The target is a bacterial DUF4440 domain-containing protein.

Target sequence: MEAVARTRDVGTEPDHELLEQLNRDYIRSVETSDVRRFDEILADDFLCSKPDGSLIDRQEFLRQTALPSMLSNLEAHDVNIRITGDFAIIHARTSYRLAGGAAGSGRYTDIWARRGGNWLAVAAHVTRC

Starting binder sequence: SISIFALNLYAYLPLNPPPDEYDSLLKYLKRKLKKAEKEGAPEEIIEFYKASIEQVEELIEEQKKQ

Backbone model:
């Protein structure tokens, strides 16, 4: 019987693999307007700080995701996942092609929390470069 | 403006684009708007393209003032 006496190591390899997959799903869902996937992985209290200085909630984020995507070839680079307890931070740089053909890049910092056994996104902060 | 805050486009534009980079995007958006109007797309999609065009036009004007 080990459950109560054992210190939980939430920075294990299974959590890291889960967060890597969630990060890929997030990026793909931005590019493809995948509202259903975001509805699954965003926490109820999710907030996004956008480069224009706005702070949008979950409902508004989903509404904006449903609009036509302006991106192609969206990729994350230099992905750094830091896990402490039931809390995780993902840093990454992005590259993409805008509609009209221009190349673009950005950076994000996303906050994830384990709630009820599931990792959910609770915050995103996006900058453009 | 509320239309700027509603758009994902701003999140992905370069901070210091070459002067003509917005022109290609503007041309694309105008083509997509014309197509959406001709095909009777949902009003939200038409408004999205109109607002995106206004945002890009505002950015072009801001760039000219520098």

All structures and binding effects described here are computed predictions, not measurements.

## Step 1: Positions 29 and 49

What does Leu29Trp/Tyr49Met do to the starting binder?

Prediction: The pair is strongly deleterious, leaving no reliable binding mode. Originally, Leu29 in helix 2 rests against target Met70, and Tyr49 in helix 3 against target Pro68. A bulky indole may crowd the first site, or methionine may cover proline less well than a ring does. The starting binder remains the best design so far.

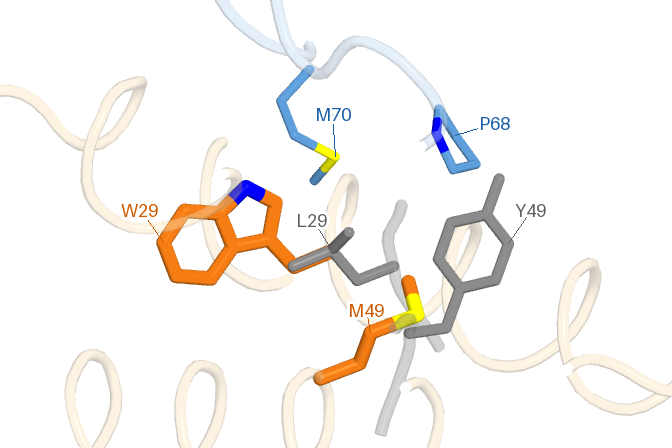
Leu29Trp/Tyr49Met near target Pro68 and Met70, with old side chains gray, new ones orange and target residues blue. Only one of the repeated predictions is pictured each time, with dashes for its possible hydrogen bonds; the description keeps to bonds found in a majority of the models.

## Step 2: Positions 11 and 48

How does Ala11Leu/Phe48Met compare with the best design so far?

Prediction: It is strongly deleterious, and the binder cannot be placed with confidence. Ala11 in helix 1 sits against target Pro51, where leucine may not fit. Phe48 in helix 3 spans target Leu67, Pro68 and Met70, a nonpolar patch that may need its broad ring.

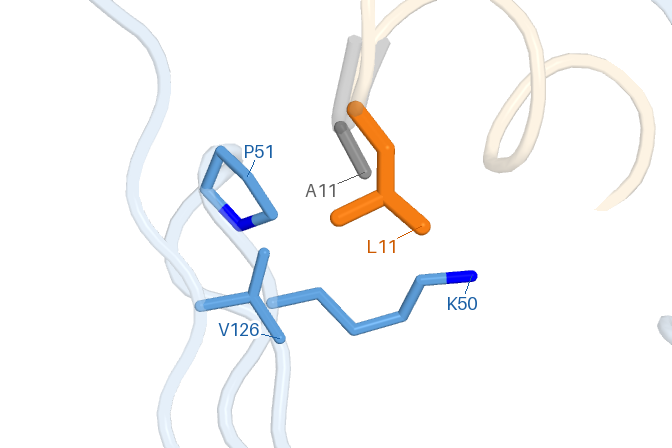
Ala11Leu beside target Lys50, Pro51 and Val126.

## Step 3: Positions 5 and 15

What follows from Phe5Leu/Leu15Ile?

Prediction: The effect is neutral, so neither change is kept. Loop residue 5 only grazes the target in either form. Ile15, also in a loop, preserves leucine's contact with target Arg128 and Cys129 and adds a main-chain hydrogen bond to Cys129, without evident benefit.

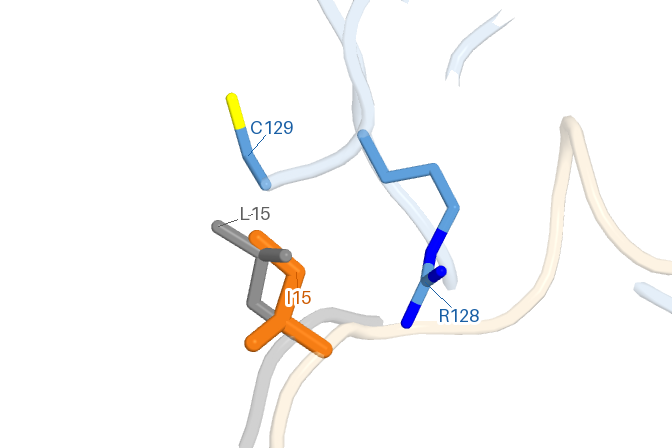
Leu15Ile beside target Arg128 and Cys129.

## Step 4: Positions 15 and 25

How does the binder respond to Leu15Val/Leu25Lys?

Prediction: These changes are strongly deleterious, with no dependable complex. Valine shortens the side chain that meets target Arg128 and Cys129. Lysine puts a charge where Leu25, in helix 2, lies against target Ala99, and could disturb that nonpolar contact or the binder's fold.

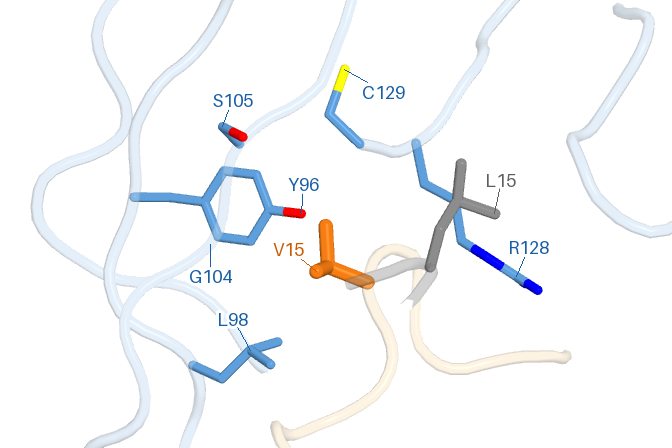
Leu15Val, overlaid on the earlier pose, near target Arg128 and Cys129.

## Step 5: Positions 15 and 45

What is expected of Leu15Glu/Ile45Phe?

Prediction: The combination is neutral and is set aside. Glu15 gives up leucine's steady target contacts, while Phe45 in helix 3 meets target Pro68 as isoleucine did. Binder Leu25 also reaches target Gly100. Either Leu15 is dispensable here, or the other contacts compensate.

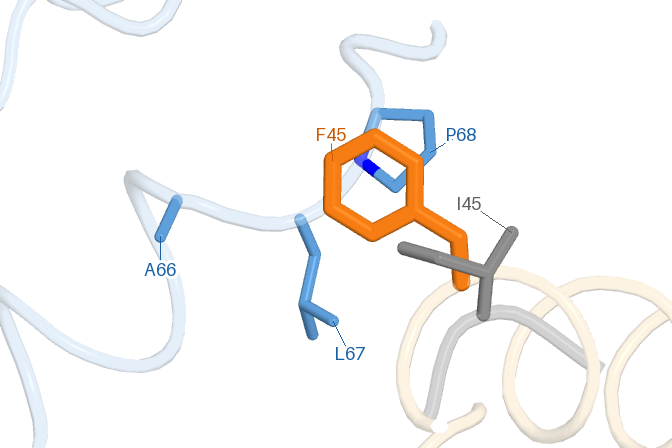
Ile45Phe beside target Ala66, Leu67 and Pro68.

## Step 6: Positions 10 and 49

Where does Tyr10Glu/Tyr49Met leave the design?

Prediction: The result is strongly deleterious, and no credible pose emerges. Tyr10 in helix 1 lies against target Asp52 and Arg128, hydrogen bonding to the arginine through both backbone and side chain. Glutamate removes the ring and may repel Asp52. However, Tyr49Met also appears in step 1 and could explain both losses.

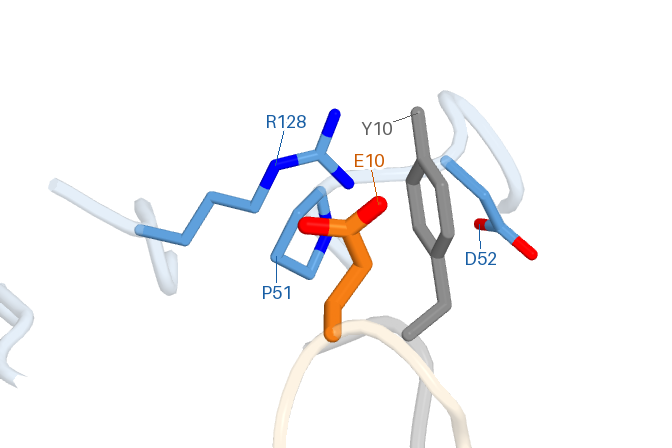
Tyr10Glu, overlaid on the earlier pose, near target Pro51, Asp52 and Arg128.

## Step 7: Positions 7 and 21

What does Leu7Tyr/Glu21Phe do?

Prediction: It is neutral and is not retained. In helix 1, Leu7 skims target Lys50 and Gln64, while Tyr7 finds no lasting partner. In helix 2, Phe21 keeps the contact with target Ala102 and adds Leu98. That gain may be offset as binder Tyr10 stops lying against target Arg128 and binder Tyr12 loses its backbone hydrogen bond to target Tyr96.

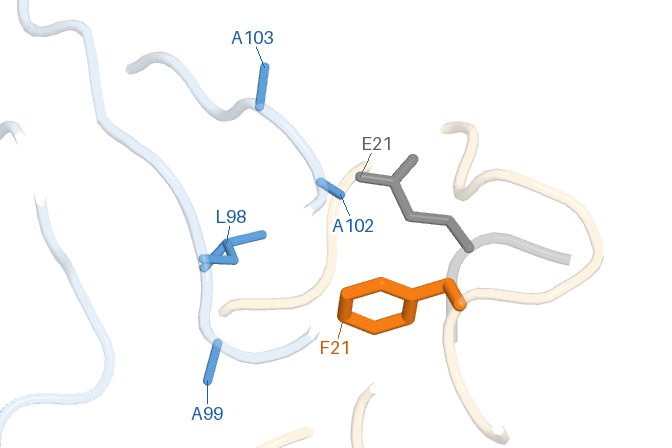
Glu21Phe near target Leu98 and Ala102.

## Step 8: Positions 10 and 29

How does Tyr10Gln/Leu29Pro fare?

Prediction: It is deleterious, and the binder's placement becomes uncertain. Glutamine can hydrogen bond but offers no aromatic face to target Asp52 and Arg128. Proline replaces the leucine touching target Met70 and may break helix 2. Either could be responsible.

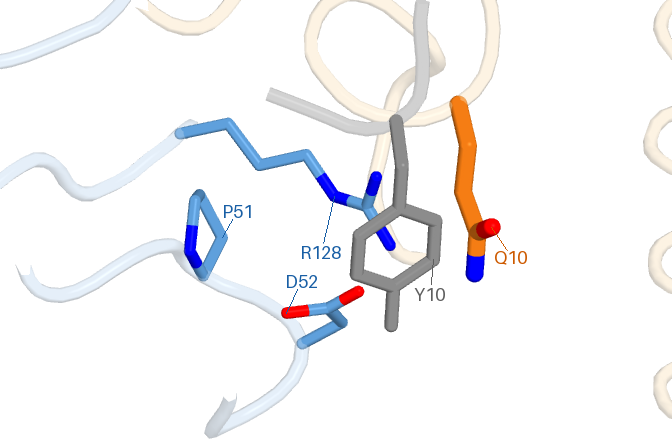
Tyr10Gln beside target Pro51, Asp52 and Arg128.

## Step 9: Positions 7 and 8

What happens with Leu7Gln/Asn8Lys?

Prediction: The pair is strongly beneficial and gives the new best design so far. In helix 1, Gln7 replaces leucine's glancing contacts with hydrogen bonds to target Asp52, Ser54 and Gln64. Lys8 trades asparagine's bond to target Lys50 for bonds to the backbone of target Gln64, Thr65, Leu67 and Pro68. Carbonyl oxygens at a helix end suit a positive ammonium group, which may explain much of the gain, though neither change is tested alone. Binder Ile2 also comes to rest on target Asp52.

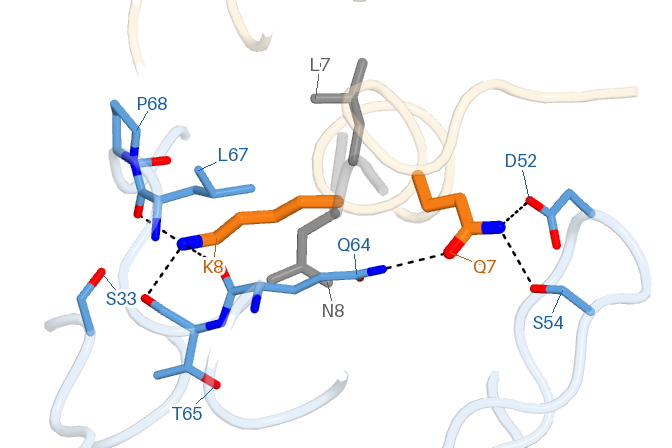
Leu7Gln/Asn8Lys among target Asp52, Ser54, Gln64, Thr65, Leu67 and Pro68.

## Step 10: Positions 45 and 48

With Gln7 and Lys8 in place, what does Ile45Val/Phe48Met do?

Prediction: It is strongly deleterious, yielding no trustworthy complex. Both changes shrink the helix 3 surface covering target Pro68 and its neighbors. Phe48Met is shared with step 2, which suggests, without proving, that the ring matters.

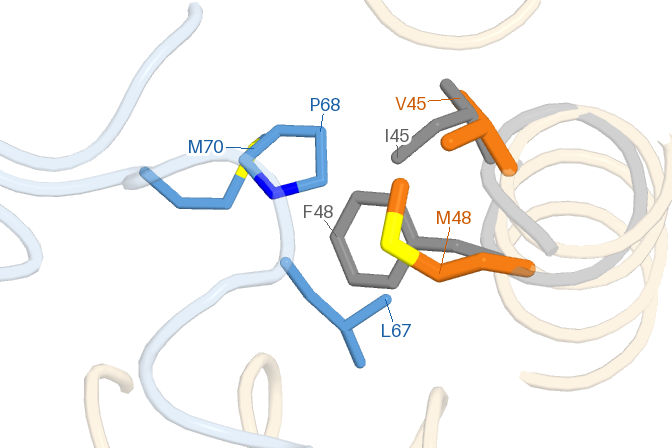
Ile45Val/Phe48Met, overlaid on the earlier pose, near target Leu67, Pro68 and Met70.

## Step 11: Positions 11 and 14

What comes of Ala11Glu/Pro14Leu?

Prediction: The effect is strongly deleterious. Glu11 forms a salt bridge with target Lys50 but leaves Pro51. Loop residue 14 exchanges its backbone hydrogen bond to target Arg128 for contact with Asp52. The binder shifts, and its Ile2 and Gln7 no longer lie against Asp52, so the new salt bridge apparently cannot repay the disruption.

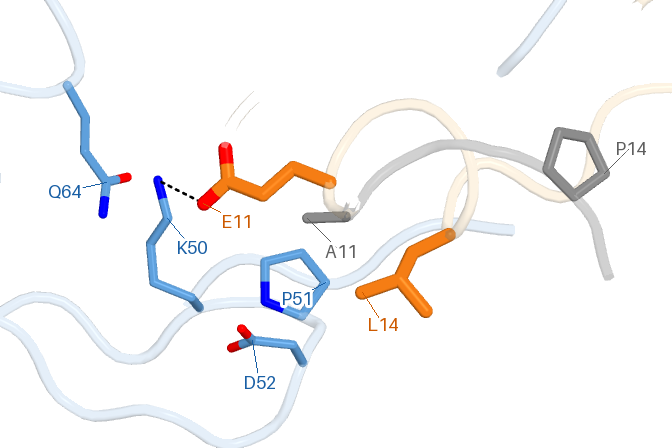
Ala11Glu/Pro14Leu near target Lys50, Pro51 and Asp52, with the old binder overlaid on the new pose.

## Step 12: Positions 15 and 21

How does Leu15Tyr/Glu21Lys compare?

Prediction: It is strongly deleterious. Tyr15 keeps target Arg128 but abandons Cys129, reaching Leu98 and the Ala99 backbone instead. Lys21 still touches target Ala102. The pose moves, separating binder Ile2 and Gln7 from target Asp52, perhaps because the larger ring needs room.

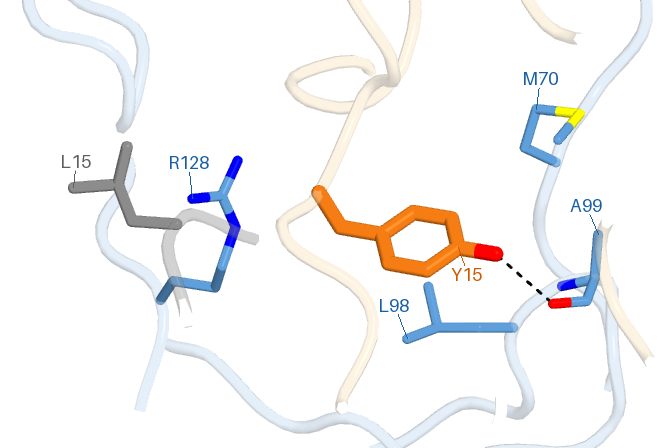
Leu15Tyr near target Leu98, Ala99 and Arg128, with the old binder overlaid on the new pose.

## Step 13: Positions 10 and 15

What is the effect of Tyr10Phe/Leu15Tyr?

Prediction: Together they are strongly deleterious, and the binding mode is unresolved. Phenylalanine lacks the hydroxyl that lets Tyr10's side chain bond to target Arg128. Because Leu15Tyr also features in step 12, the hydroxyl's importance remains unclear.

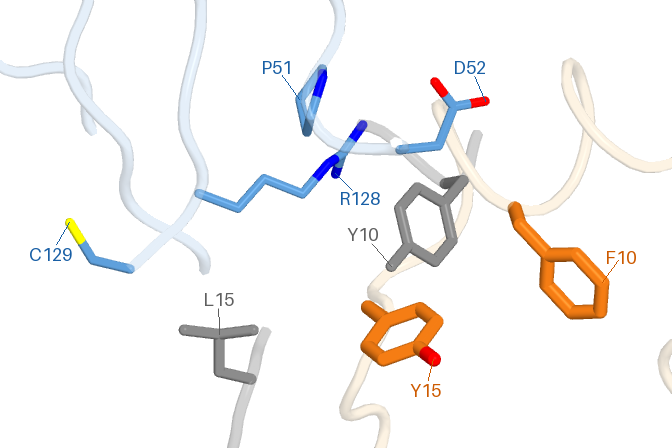
Tyr10Phe/Leu15Tyr near target Pro51, Asp52, Arg128 and Cys129.

## Step 14: Positions 2 and 15

How does the design take Ile2Thr/Leu15Glu?

Prediction: The outcome is strongly deleterious. Thr2, in the N-terminal loop, loses isoleucine's contact with target Asp52. Glu15 leaves target Cys129 and only brushes Arg128, to which binder Tyr10 loses its backbone bond. Leu15Glu is part of a neutral pair in step 5, so the cost may come from Thr2 or depend on the surrounding sequence.

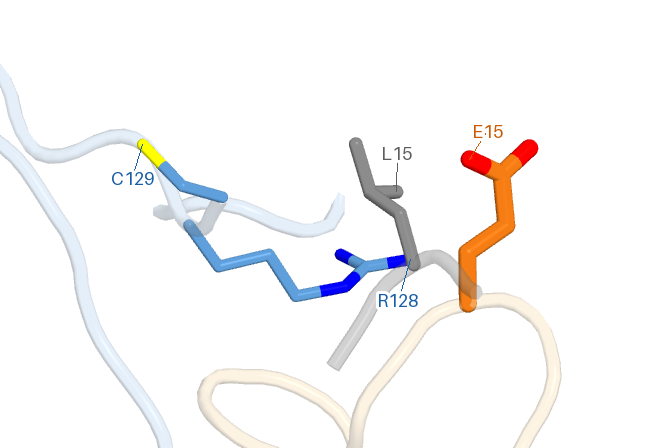
Leu15Glu beside target Arg128 and Cys129.

## Step 15: Positions 5 and 13

What does Phe5Trp/Leu13Ala bring?

Prediction: It is strongly deleterious. Trp5 reaches target Met70, whereas phenylalanine merely skirted Leu67. Loop residue 13 still touches target Arg128 but loses its backbone hydrogen bond. The binder repositions, plausibly from added bulk at one site or lost support at the other, and its Ile2 and Gln7 again leave target Asp52.

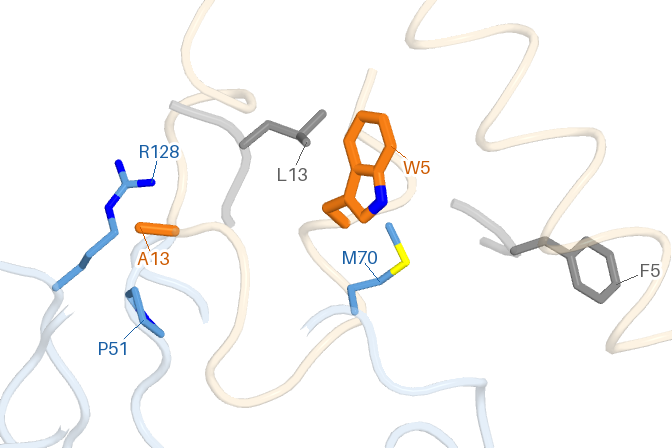
Phe5Trp/Leu13Ala near target Met70 and Arg128, with the old binder overlaid on the new pose.

## Step 16: Positions 5 and 55

What results from Phe5Tyr/Gln55Met?

Prediction: The pair is beneficial and is carried forward. Tyr5 stays peripheral, lightly touching target Arg63 and Leu67, and residue 55 in helix 3 has no stable target contact before or after. Binder Glu44 gains contact with Arg63, while Lys8 stops lying against target Gln64. These small differences do not clearly explain the improvement.

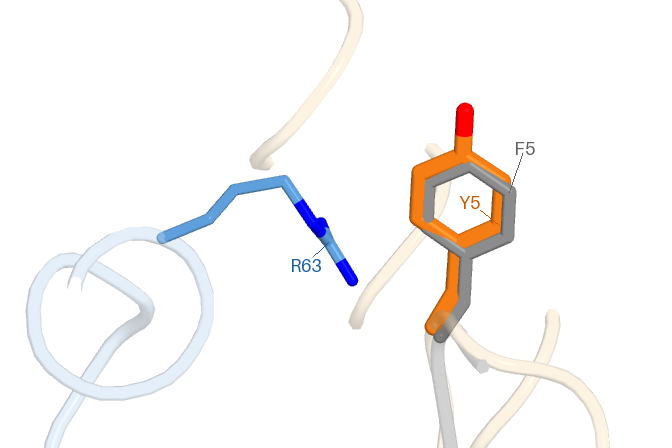
Phe5Tyr beside target Arg63.

## Step 17: Positions 8 and 9

What happens when Lys8Glu/Leu9Phe is added?

Prediction: It is strongly deleterious, with no convincing bound pose. Lys8 bonds to target Ser33 and the backbone of Gln64, Thr65, Leu67 and Pro68. Glutamate cannot donate those hydrogen bonds and would probably repel the carbonyls. Phe9 may also overfill leucine's place against target Met70.

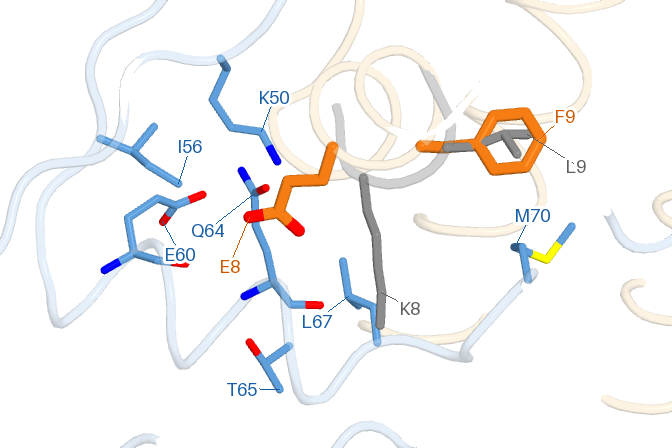
Lys8Glu/Leu9Phe, overlaid on the earlier pose, near target Gln64, Thr65, Leu67 and Met70.

## Step 18: Positions 7 and 11

How does Gln7Ala/Ala11Ser perform?

Prediction: It is neutral, so Gln7 and Ala11 stay. Ala7 loses the hydrogen bonds to target Asp52 and Gln64, while the small Ser11 keeps target Pro51 and adds a bond to Lys50. Serine may compensate, or Lys8 may supply most of the benefit in step 9.

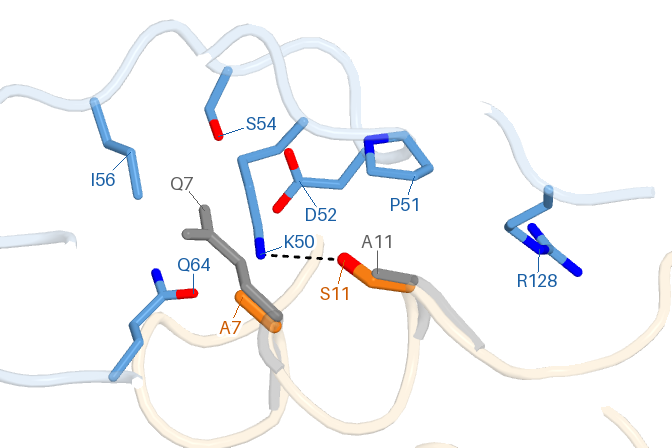
Gln7Ala/Ala11Ser near target Lys50, Pro51, Asp52 and Gln64.

## Step 19: Positions 4 and 17

What is the outcome of Ile4Arg/Pro17Met?

Prediction: These loop changes are beneficial and are kept. Arg4 retains isoleucine's backbone hydrogen bond to target Arg63, lies against that residue and adds a salt bridge to target Glu60. This may outweigh the nearby like charge and lost contacts, including binder Gln7's bond to target Asp52. Met17 lightly touches target Leu98 and Ala102, where proline had no steady contact, and could also contribute.

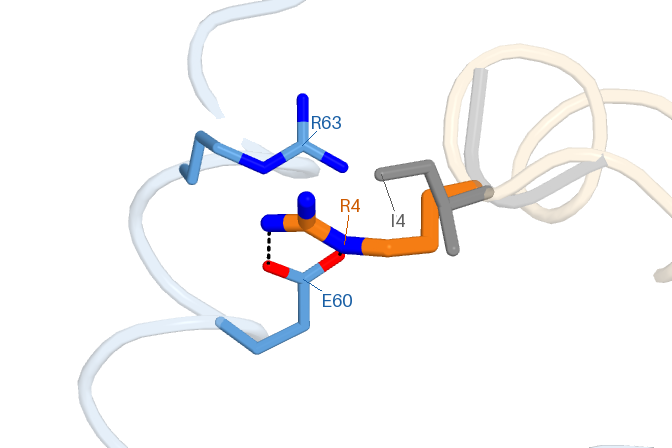
Ile4Arg beside target Glu60 and Arg63.

## What the predictions favor

The best design overall carries Ile4Arg/Phe5Tyr/Leu7Gln/Asn8Lys/Pro17Met/Gln55Met. It has a confidently modelled interface and is predicted to bind far better than the starting binder.

Final binder sequence: SISRYAQKLYAYLPLNMPPDEYDSLLKYLKRKLKKAEKEGAPEEIIEFYKASIEMVEELIEEQKKQ

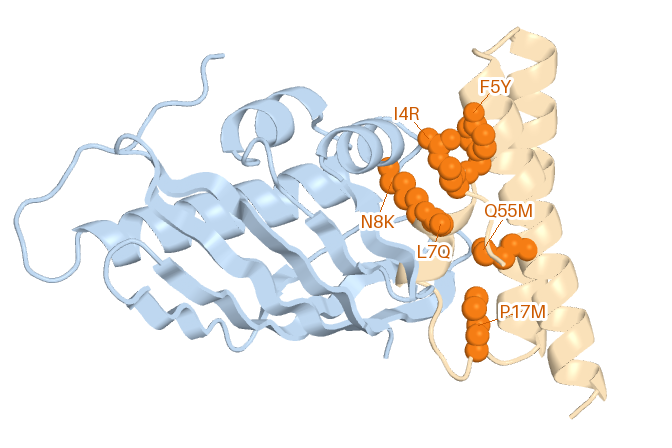
The final complex, with the target pale blue, the binder pale orange and side chains that differ from the start as orange spheres.

Because all changes come in pairs, preferences at single positions are inferences. The predictions favor lysine at binder position 8, facing the backbone between target Gln64 and Pro68, and arginine at 4, near target Glu60. Glutamine suits position 7, although alanine is tolerated alongside Ser11. Position 11 appears to need a small side chain against target Pro51.

The modelled interface also rests on binder Tyr10 at target Asp52 and Arg128, Ile2 at Asp52, and Tyr12 at target Leu71 and Tyr96. Binder Leu13 and Leu15 supply backbone bonds to target Arg128 and Cys129, with isoleucine also acceptable at 15. Binder Leu9, Tyr28, Leu29, Ile45, Phe48 and Tyr49 give nonpolar and aromatic cover to the target's Leu67, Pro68 and Met70 patch.

The predictions disfavor pairs that put negative charge at 8, replace Tyr10, swap the rings at 48 or 49 for methionine, or add much bulk at 11 or 15. New contacts bring no predicted benefit when the binder shifts and its Ile2 and Gln7 leave target Asp52.